Student: The target is the nitrogen fixation protein NifZ from Bradyrhizobium: MSEPGFLKYRRGQRVKTTVDIINDGSFPNAEPDGVLLGAGVAGEIIRVAIHTDANVPIYTVDFGERLLIGCLEEEITGL

The starting nanobody, numbered sequentially, is: QVQLVESGGGLAQAGGSLRLSCAASGRISKHYFMAWFRQPPGKEREFVAAGMWSIGYTYYADSVKGRFTISRDNAKNTVYLQMNSLKPEDTAVYYCAAHAIRNVNYLDDIPYWGQGTQVTVSS

Predicted structure:
Amino acid sequence: MSEPGFLKYRRGQRVKTTVDIINDGSFPNAEPDGVLLGAGVAGEIIRVAIHTDANVPIYTVDFGERLLIGCLEEEITGL
Amino acid sequence: QVQLVESGGGLAQAGGSLRLSCAASGRISKHYFMAWFRQPPGKEREFVAAGMWSIGYTYYADSVKGRFTISRDNAKNTVYLQMNSLKPEDTAVYYCAAHAIRNVNYLDDIPYWGQGTQVTVSS
């Protein structure tokens, strides 16, 4: 990583999912490994966090109705 | 909940190879963000490699790209780090980690860590 802070998406950006978003077990009221959200669903990035130990951006996307889901860069695309 | 145990470390000559294993106490979901980190002597812990097999995601630190490969076994309870073309600067304690990324309430939680395995590369 040659330049710190270079990110593909920003807070406030509208995006949509490009794959089904699967529960990694961190949503305890949904099926483990179940689909949280299908591909092609739009939302707004409300937080960009750099995973401190992995130095990889995690985009928290608000898909409405209090559905806030962490997504990797390649799981979403700009609208 | 998941316990991780690293193994496969040891002494290697520069230019040599080692394969590290990270065994989980239970099945590792293909949707976990799995990573290898290392801590060189007297330095901060640094990222090495990561994988999230549900989407075919892998990512490598620039210092190891092309030399190291992260993978997972067919039984899905072991993650590997194949380390080729080893250099003395690869000397470190290597840690495996598992982290859930979906729920924002757990993004700041400490990931599940192993105890580490020592890799020493002589010149």

Tutor: All structures and outcomes here are computed, so every effect on binding is a prediction, not a measurement.

Student: In the first trial, does the binder substitution Val104Thr preserve, improve or reduce binding?

Tutor: Binding is predicted to be preserved. This CDR3 position trades packing against target Arg47 for a hydrogen bond to target Thr60. Threonine is valine's size but adds a hydroxyl, and the exchange seems even. The starting design remains the incumbent.

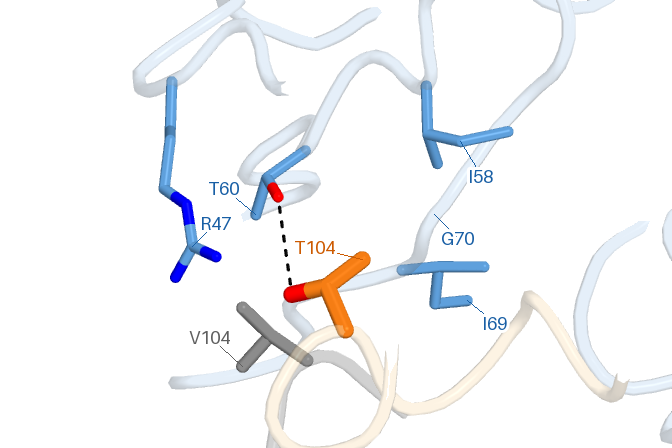
Val104Thr near target Arg47 and Thr60, with the old side chain gray, the new one orange and target residues blue. Each close-up shows one of several predicted models, with close polar atoms joined by dashes; the description keeps to bonds found in a majority of the models.

Student: Would a variant with Tyr32Trp, Phe33Leu and Asp108Glu bind better or worse than the incumbent?

Tutor: Better, in the prediction. In CDR1, Trp32 hydrogen-bonds to the backbone of target Asp24, a residue tyrosine packed against. Leu33 keeps target Val56 but loses Ala54, and in CDR3, Glu108 gives up the salt bridge to target Arg47. The new hydrogen bond may help, but no substitution is isolated. All three enter the incumbent.

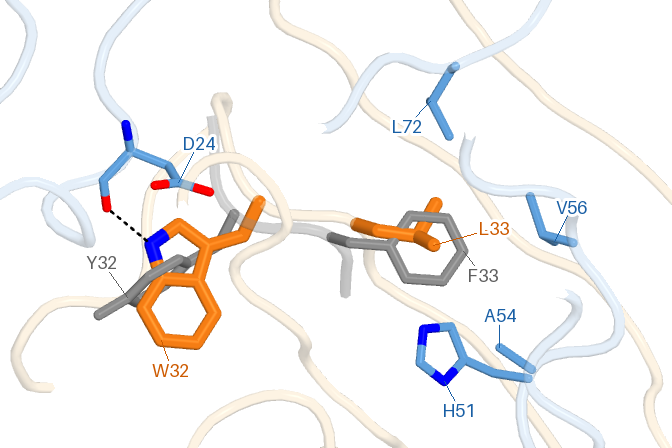
Phe33Leu and Tyr32Trp with target Asp24, Ala54 and Val56.

Student: Is Tyr57Thr with Val104Trp a gain in affinity?

Tutor: No, predicted affinity is about unchanged. In CDR2, Thr57 hydrogen-bonds to target Glu74 but loses tyrosine's packing on Val56 and Leu72. The bulky Trp104 leaves target Thr60 to lie against Ala49, His51 and Ile58. Gains and losses may cancel, and the incumbent stays.

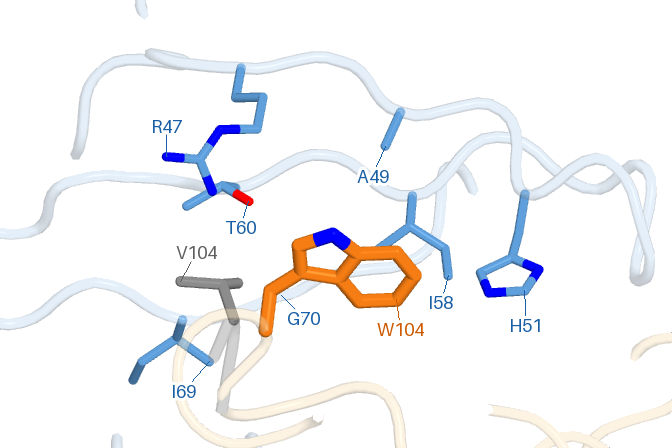
Val104Trp among target Ala49, His51, Ile58 and Thr60.

Student: How do Trp32Gly, Ile101Pro and Asp109Glu affect recognition of the target?

Tutor: Modelled recognition suffers. Gly32 loses the hydrogen bond to target Asp24. In CDR3, Pro101 keeps target Ile58 but loses Leu72 and its own backbone bond to Asp24, consistent with proline lacking an amide hydrogen. Position 109 makes no lasting contact either way, so I suspect the other two.

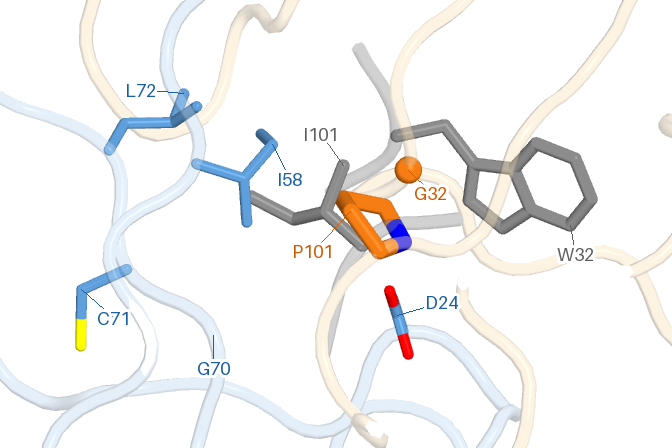
Ile101Pro and Trp32Gly with target Asp24, Ile58 and Leu72.

Student: Does the Ile101Phe, Asn103Gln variant bind more tightly than the incumbent?

Tutor: No, less tightly, by prediction. Phe101 keeps the backbone bond to target Asp24 but loses Leu72. The longer Gln103 still packs on target Ser26 and Phe27, yet loses asparagine's hydrogen bond to the Ser26 backbone. Both keep their general chemistry, so shape may be the problem.

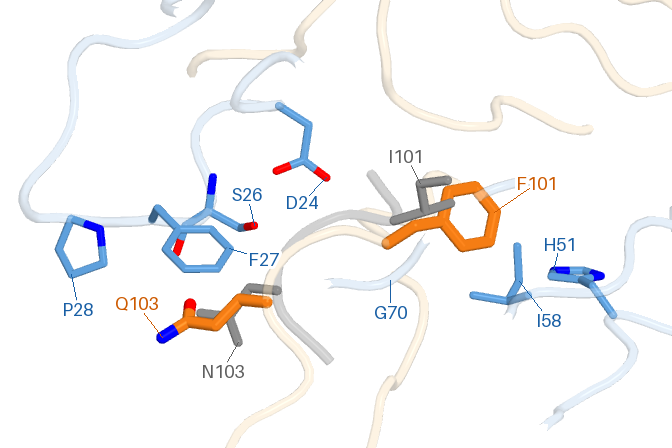
Ile101Phe and Asn103Gln with target Asp24, Ser26, Phe27 and Ile58.

Student: Does Met52Ile with Val104Thr retain, exceed or fall short of the incumbent's binding?

Tutor: It is predicted to exceed it. In CDR2, Ile52 adds target Val56 to methionine's contact with Leu72, while Thr104 hydrogen-bonds to target Arg47 and Thr60. The pose also shifts. Val104Thr alone made little difference earlier, which points tentatively to isoleucine. Both are carried forward.

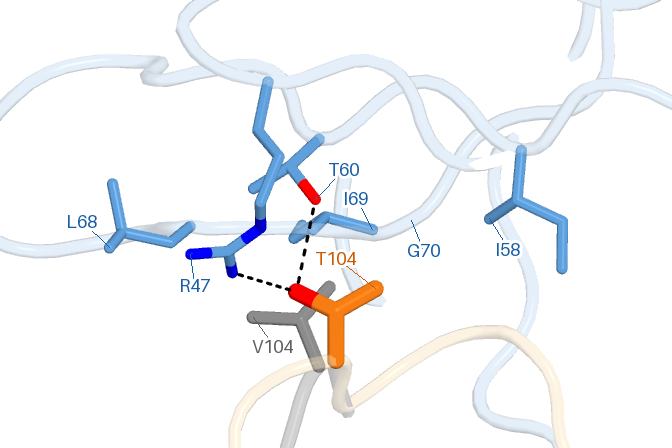
Val104Thr with target Arg47 and Thr60.

Student: Is binding preserved, improved or reduced by Leu33Phe?

Tutor: Improved, according to the prediction. In the shifted pose, Leu33 packs only on target His51, whereas phenylalanine also reaches Ala54 and Val56. The broad ring probably covers this largely nonpolar patch better. So the earlier winning trio may have succeeded despite its leucine, though the pose differed then. Phe33 returns to the incumbent.

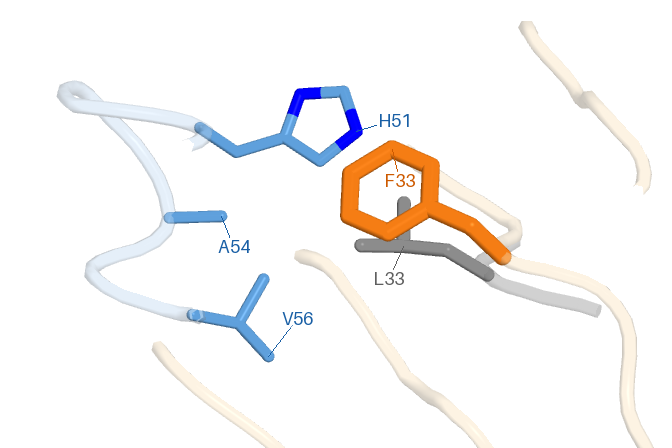
Leu33Phe against target His51, Ala54 and Val56.

Student: Suppose I order Phe33Met, Ile55Val and Arg102His together. Should I expect better or worse binding?

Tutor: Expect far worse. Met33 loses target Val56, while Val55 keeps target Leu72 and Glu74. In CDR3, His102 retains the backbone bonds but loses packing on target Phe27 and Leu36, and arginine's salt bridge to Glu75 becomes a hydrogen bond. A shorter, mostly neutral residue there is a plausible cause, though the three changes can't be separated.

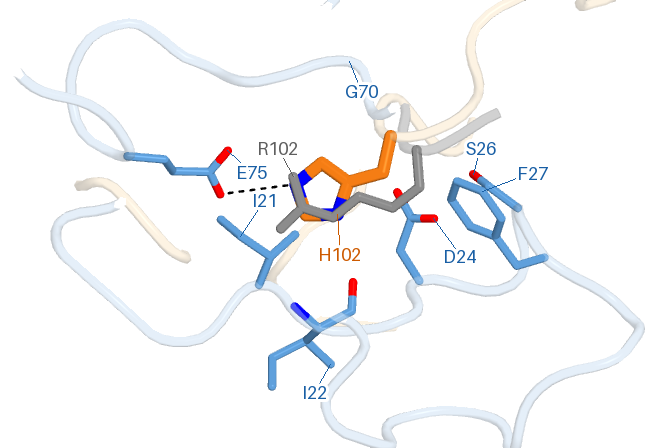
Arg102His with target Ile21, Asp24, Phe27, Gly70 and Glu75.

Student: Do Tyr57Gly and Thr104Val together raise affinity?

Tutor: No, they reduce predicted affinity. In this pose, Tyr57 packs on target Val56 and hydrogen-bonds to the backbone of Ala54 and Asn55. Glycine offers none of that. Position 104 only grazes the target with either residue, so losing tyrosine is the likelier cause.

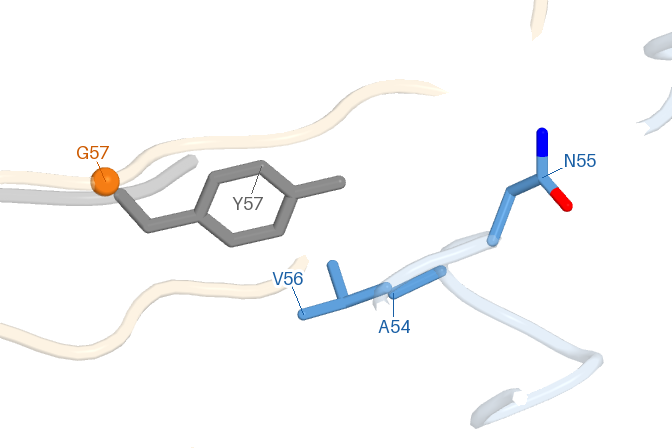
Tyr57Gly beside target Ala54, Asn55 and Val56.

Student: Could you help me understand what Ser29Asp with Tyr59Phe does to recognition?

Tutor: Predicted recognition suffers badly. In CDR1, Ser29 only brushes target Asp24 and Asp33. Aspartate packs against the first and brings its negative charge near the second, which probably causes repulsion. In CDR2, Phe59 keeps target Ala54 but exchanges Asp53 and Asn55 for Val56. This trial alone can't divide the blame.

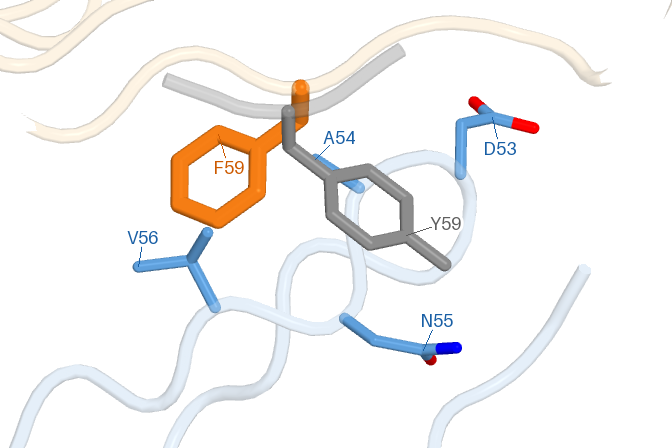
Tyr59Phe with target Asp53, Ala54, Asn55 and Val56.

Student: Does Ile52Met bind more tightly than the incumbent?

Tutor: No, much less tightly in the model. Both residues pack on target Leu72, so the local contacts don't explain it. Elsewhere, binder Phe47, Tyr57 and Arg102 each lose a contact. Perhaps the stiffer, branched isoleucine holds the interface in place. This supports its role in the earlier gain.

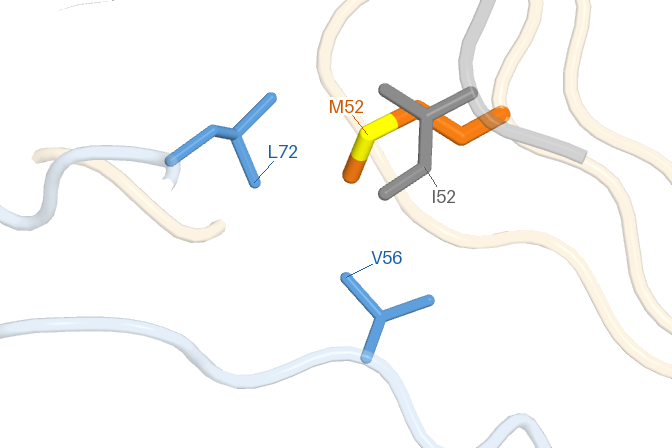
Ile52Met near target Val56 and Leu72.

Student: Does His31Asn retain, exceed or fall short of the incumbent's binding?

Tutor: It is predicted to fall far short. In CDR1, His31 packs against target Ile22, which the smaller asparagine hardly reaches. Binder Phe33 also loses target Val56, and binder Arg102 loses Leu36. The ring may help seat the neighbouring loops.

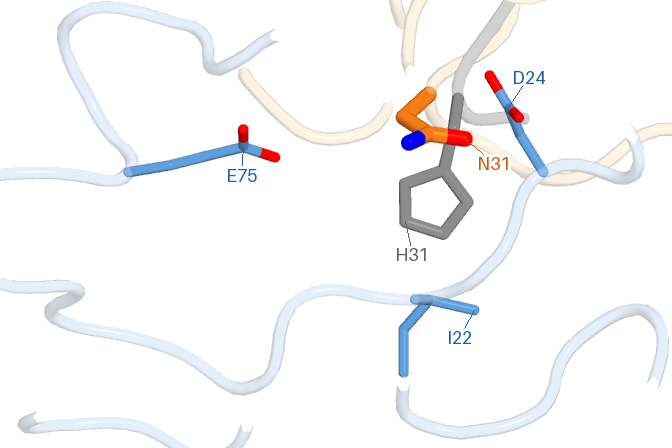
His31Asn beside target Ile22 and Asp24.

Student: Does Arg102Leu preserve, improve or reduce binding?

Tutor: Predicted binding is greatly reduced. Arg102 packs on target Ile21, Asp24, Phe27, Leu36 and Ile69, hydrogen-bonds to the backbone of Ile22 and Gly70, and pairs with Glu75. Leucine yields no reliable pose, so its contacts can't be described. Taken with the histidine variant, this suggests the site needs both arginine's reach and its charged tip.

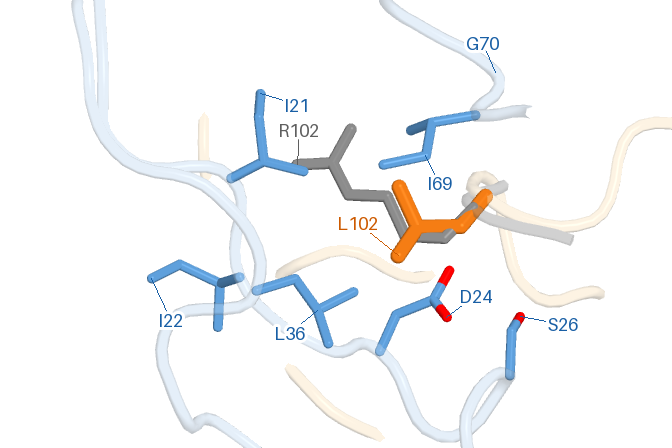
Arg102Leu with target Ile21, Ile22, Asp24, Leu36 and Gly70.

Student: Would Tyr59Phe alone bind better or worse?

Tutor: Neither; the prediction is about the same. Phenylalanine packs on target Asp53, Ala54 and Asn55 just as tyrosine does, so the hydroxyl seems dispensable. That implicates Ser29Asp in the earlier pair's large drop. The incumbent keeps Tyr59.

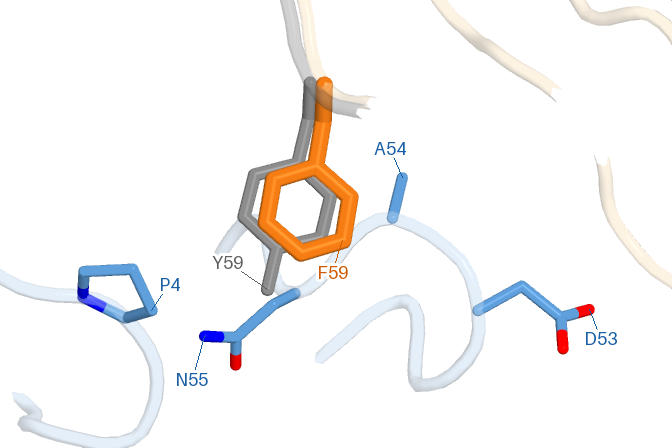
Tyr59Phe against target Asp53, Ala54 and Asn55.

Student: Is Ile55Gly a gain-of-affinity substitution?

Tutor: No, predicted affinity falls sharply. In CDR2, Ile55 packs against target Leu72 and Glu74, while glycine makes no lasting contact. Nearby, binder Tyr57 loses its bond to the target Ala54 backbone. Removing the side chain probably uncovers Leu72 and may also loosen the loop.

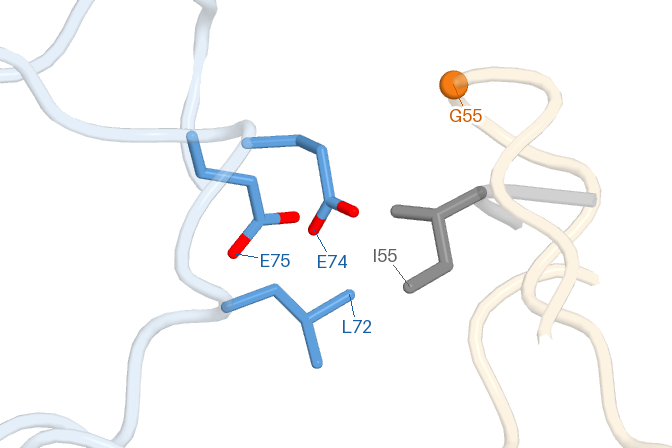
Ile55Gly near target Leu72 and Glu74.

Student: What happens to recognition with Phe33Leu, Ala100Ser and Ile101Val?

Tutor: It suffers in the prediction. Ser100 gains hydrogen bonds to target Asp24 and Ser26, but Leu33 loses target Ala54 and Val56, and Val101 loses target Gly70 and the backbone bond to Asp24. Leucine already compared poorly at 33, so serine's own effect remains unknown.

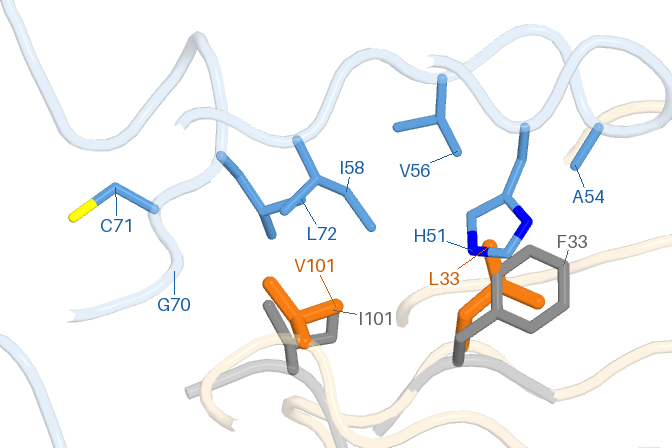
Ile101Val and Phe33Leu with target Ala54, Val56, Ile58, Gly70 and Leu72.

Student: Does Tyr57Trp with Tyr59His bind more tightly than the incumbent?

Tutor: No, the model has it binding far less tightly. Trp57 keeps target Val56 but loses the hydrogen bonds to the Ala54 and Asn55 backbone. The smaller, more polar His59 only skims target Ala54. Aromatic character alone appears insufficient, though either substitution could dominate.

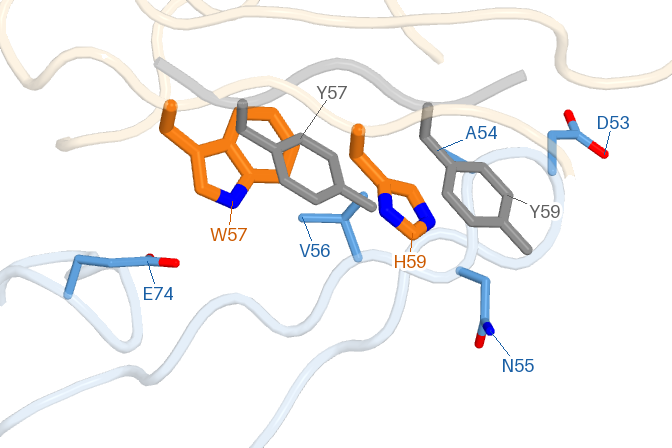
Tyr57Trp and Tyr59His with target Asp53, Ala54, Asn55 and Val56.

Student: Which design comes out best overall?

Tutor: The incumbent established by Leu33Phe, which differs from the start by Tyr32Trp, Met52Ile, Val104Thr and Asp108Glu. It is predicted to bind far better than the start, with moderate confidence in the modelled interface.

Its sequence is: QVQLVESGGGLAQAGGSLRLSCAASGRISKHWFMAWFRQPPGKEREFVAAGIWSIGYTYYADSVKGRFTISRDNAKNTVYLQMNSLKPEDTAVYYCAAHAIRNTNYLEDIPYWGQGTQVTVSS

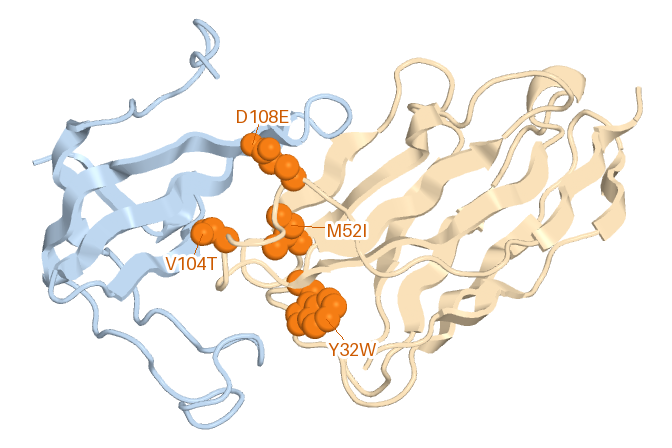
The final complex, with the target pale blue, the binder pale orange and side chains that differ from the start as orange spheres.

Student: So what does this target want from a binder?

Tutor: The predictions favor arginine at binder position 102, lying along nonpolar target residues and pairing with Glu75. They favor Ile52 and Ile55 against target Leu72, Phe33 over target His51, Ala54 and Val56, and His31 on target Ile22.

With less certainty, since these changed only in combinations, they favor Trp32 and Ile101 bonding to target Asp24, Asn103 bonding to target Ser26, and Tyr57 reaching the target backbone at Ala54 and Asn55. Binder position 59 accepts tyrosine or phenylalanine, and 104 appears tolerant.

They disfavor replacing binder Arg102, shrinking the side chains at 31, 33 or 55, methionine at 52 and, probably, a negative charge at 29 near target Asp33. Even where a replacement keeps the same general chemistry, its length and shape seem to matter.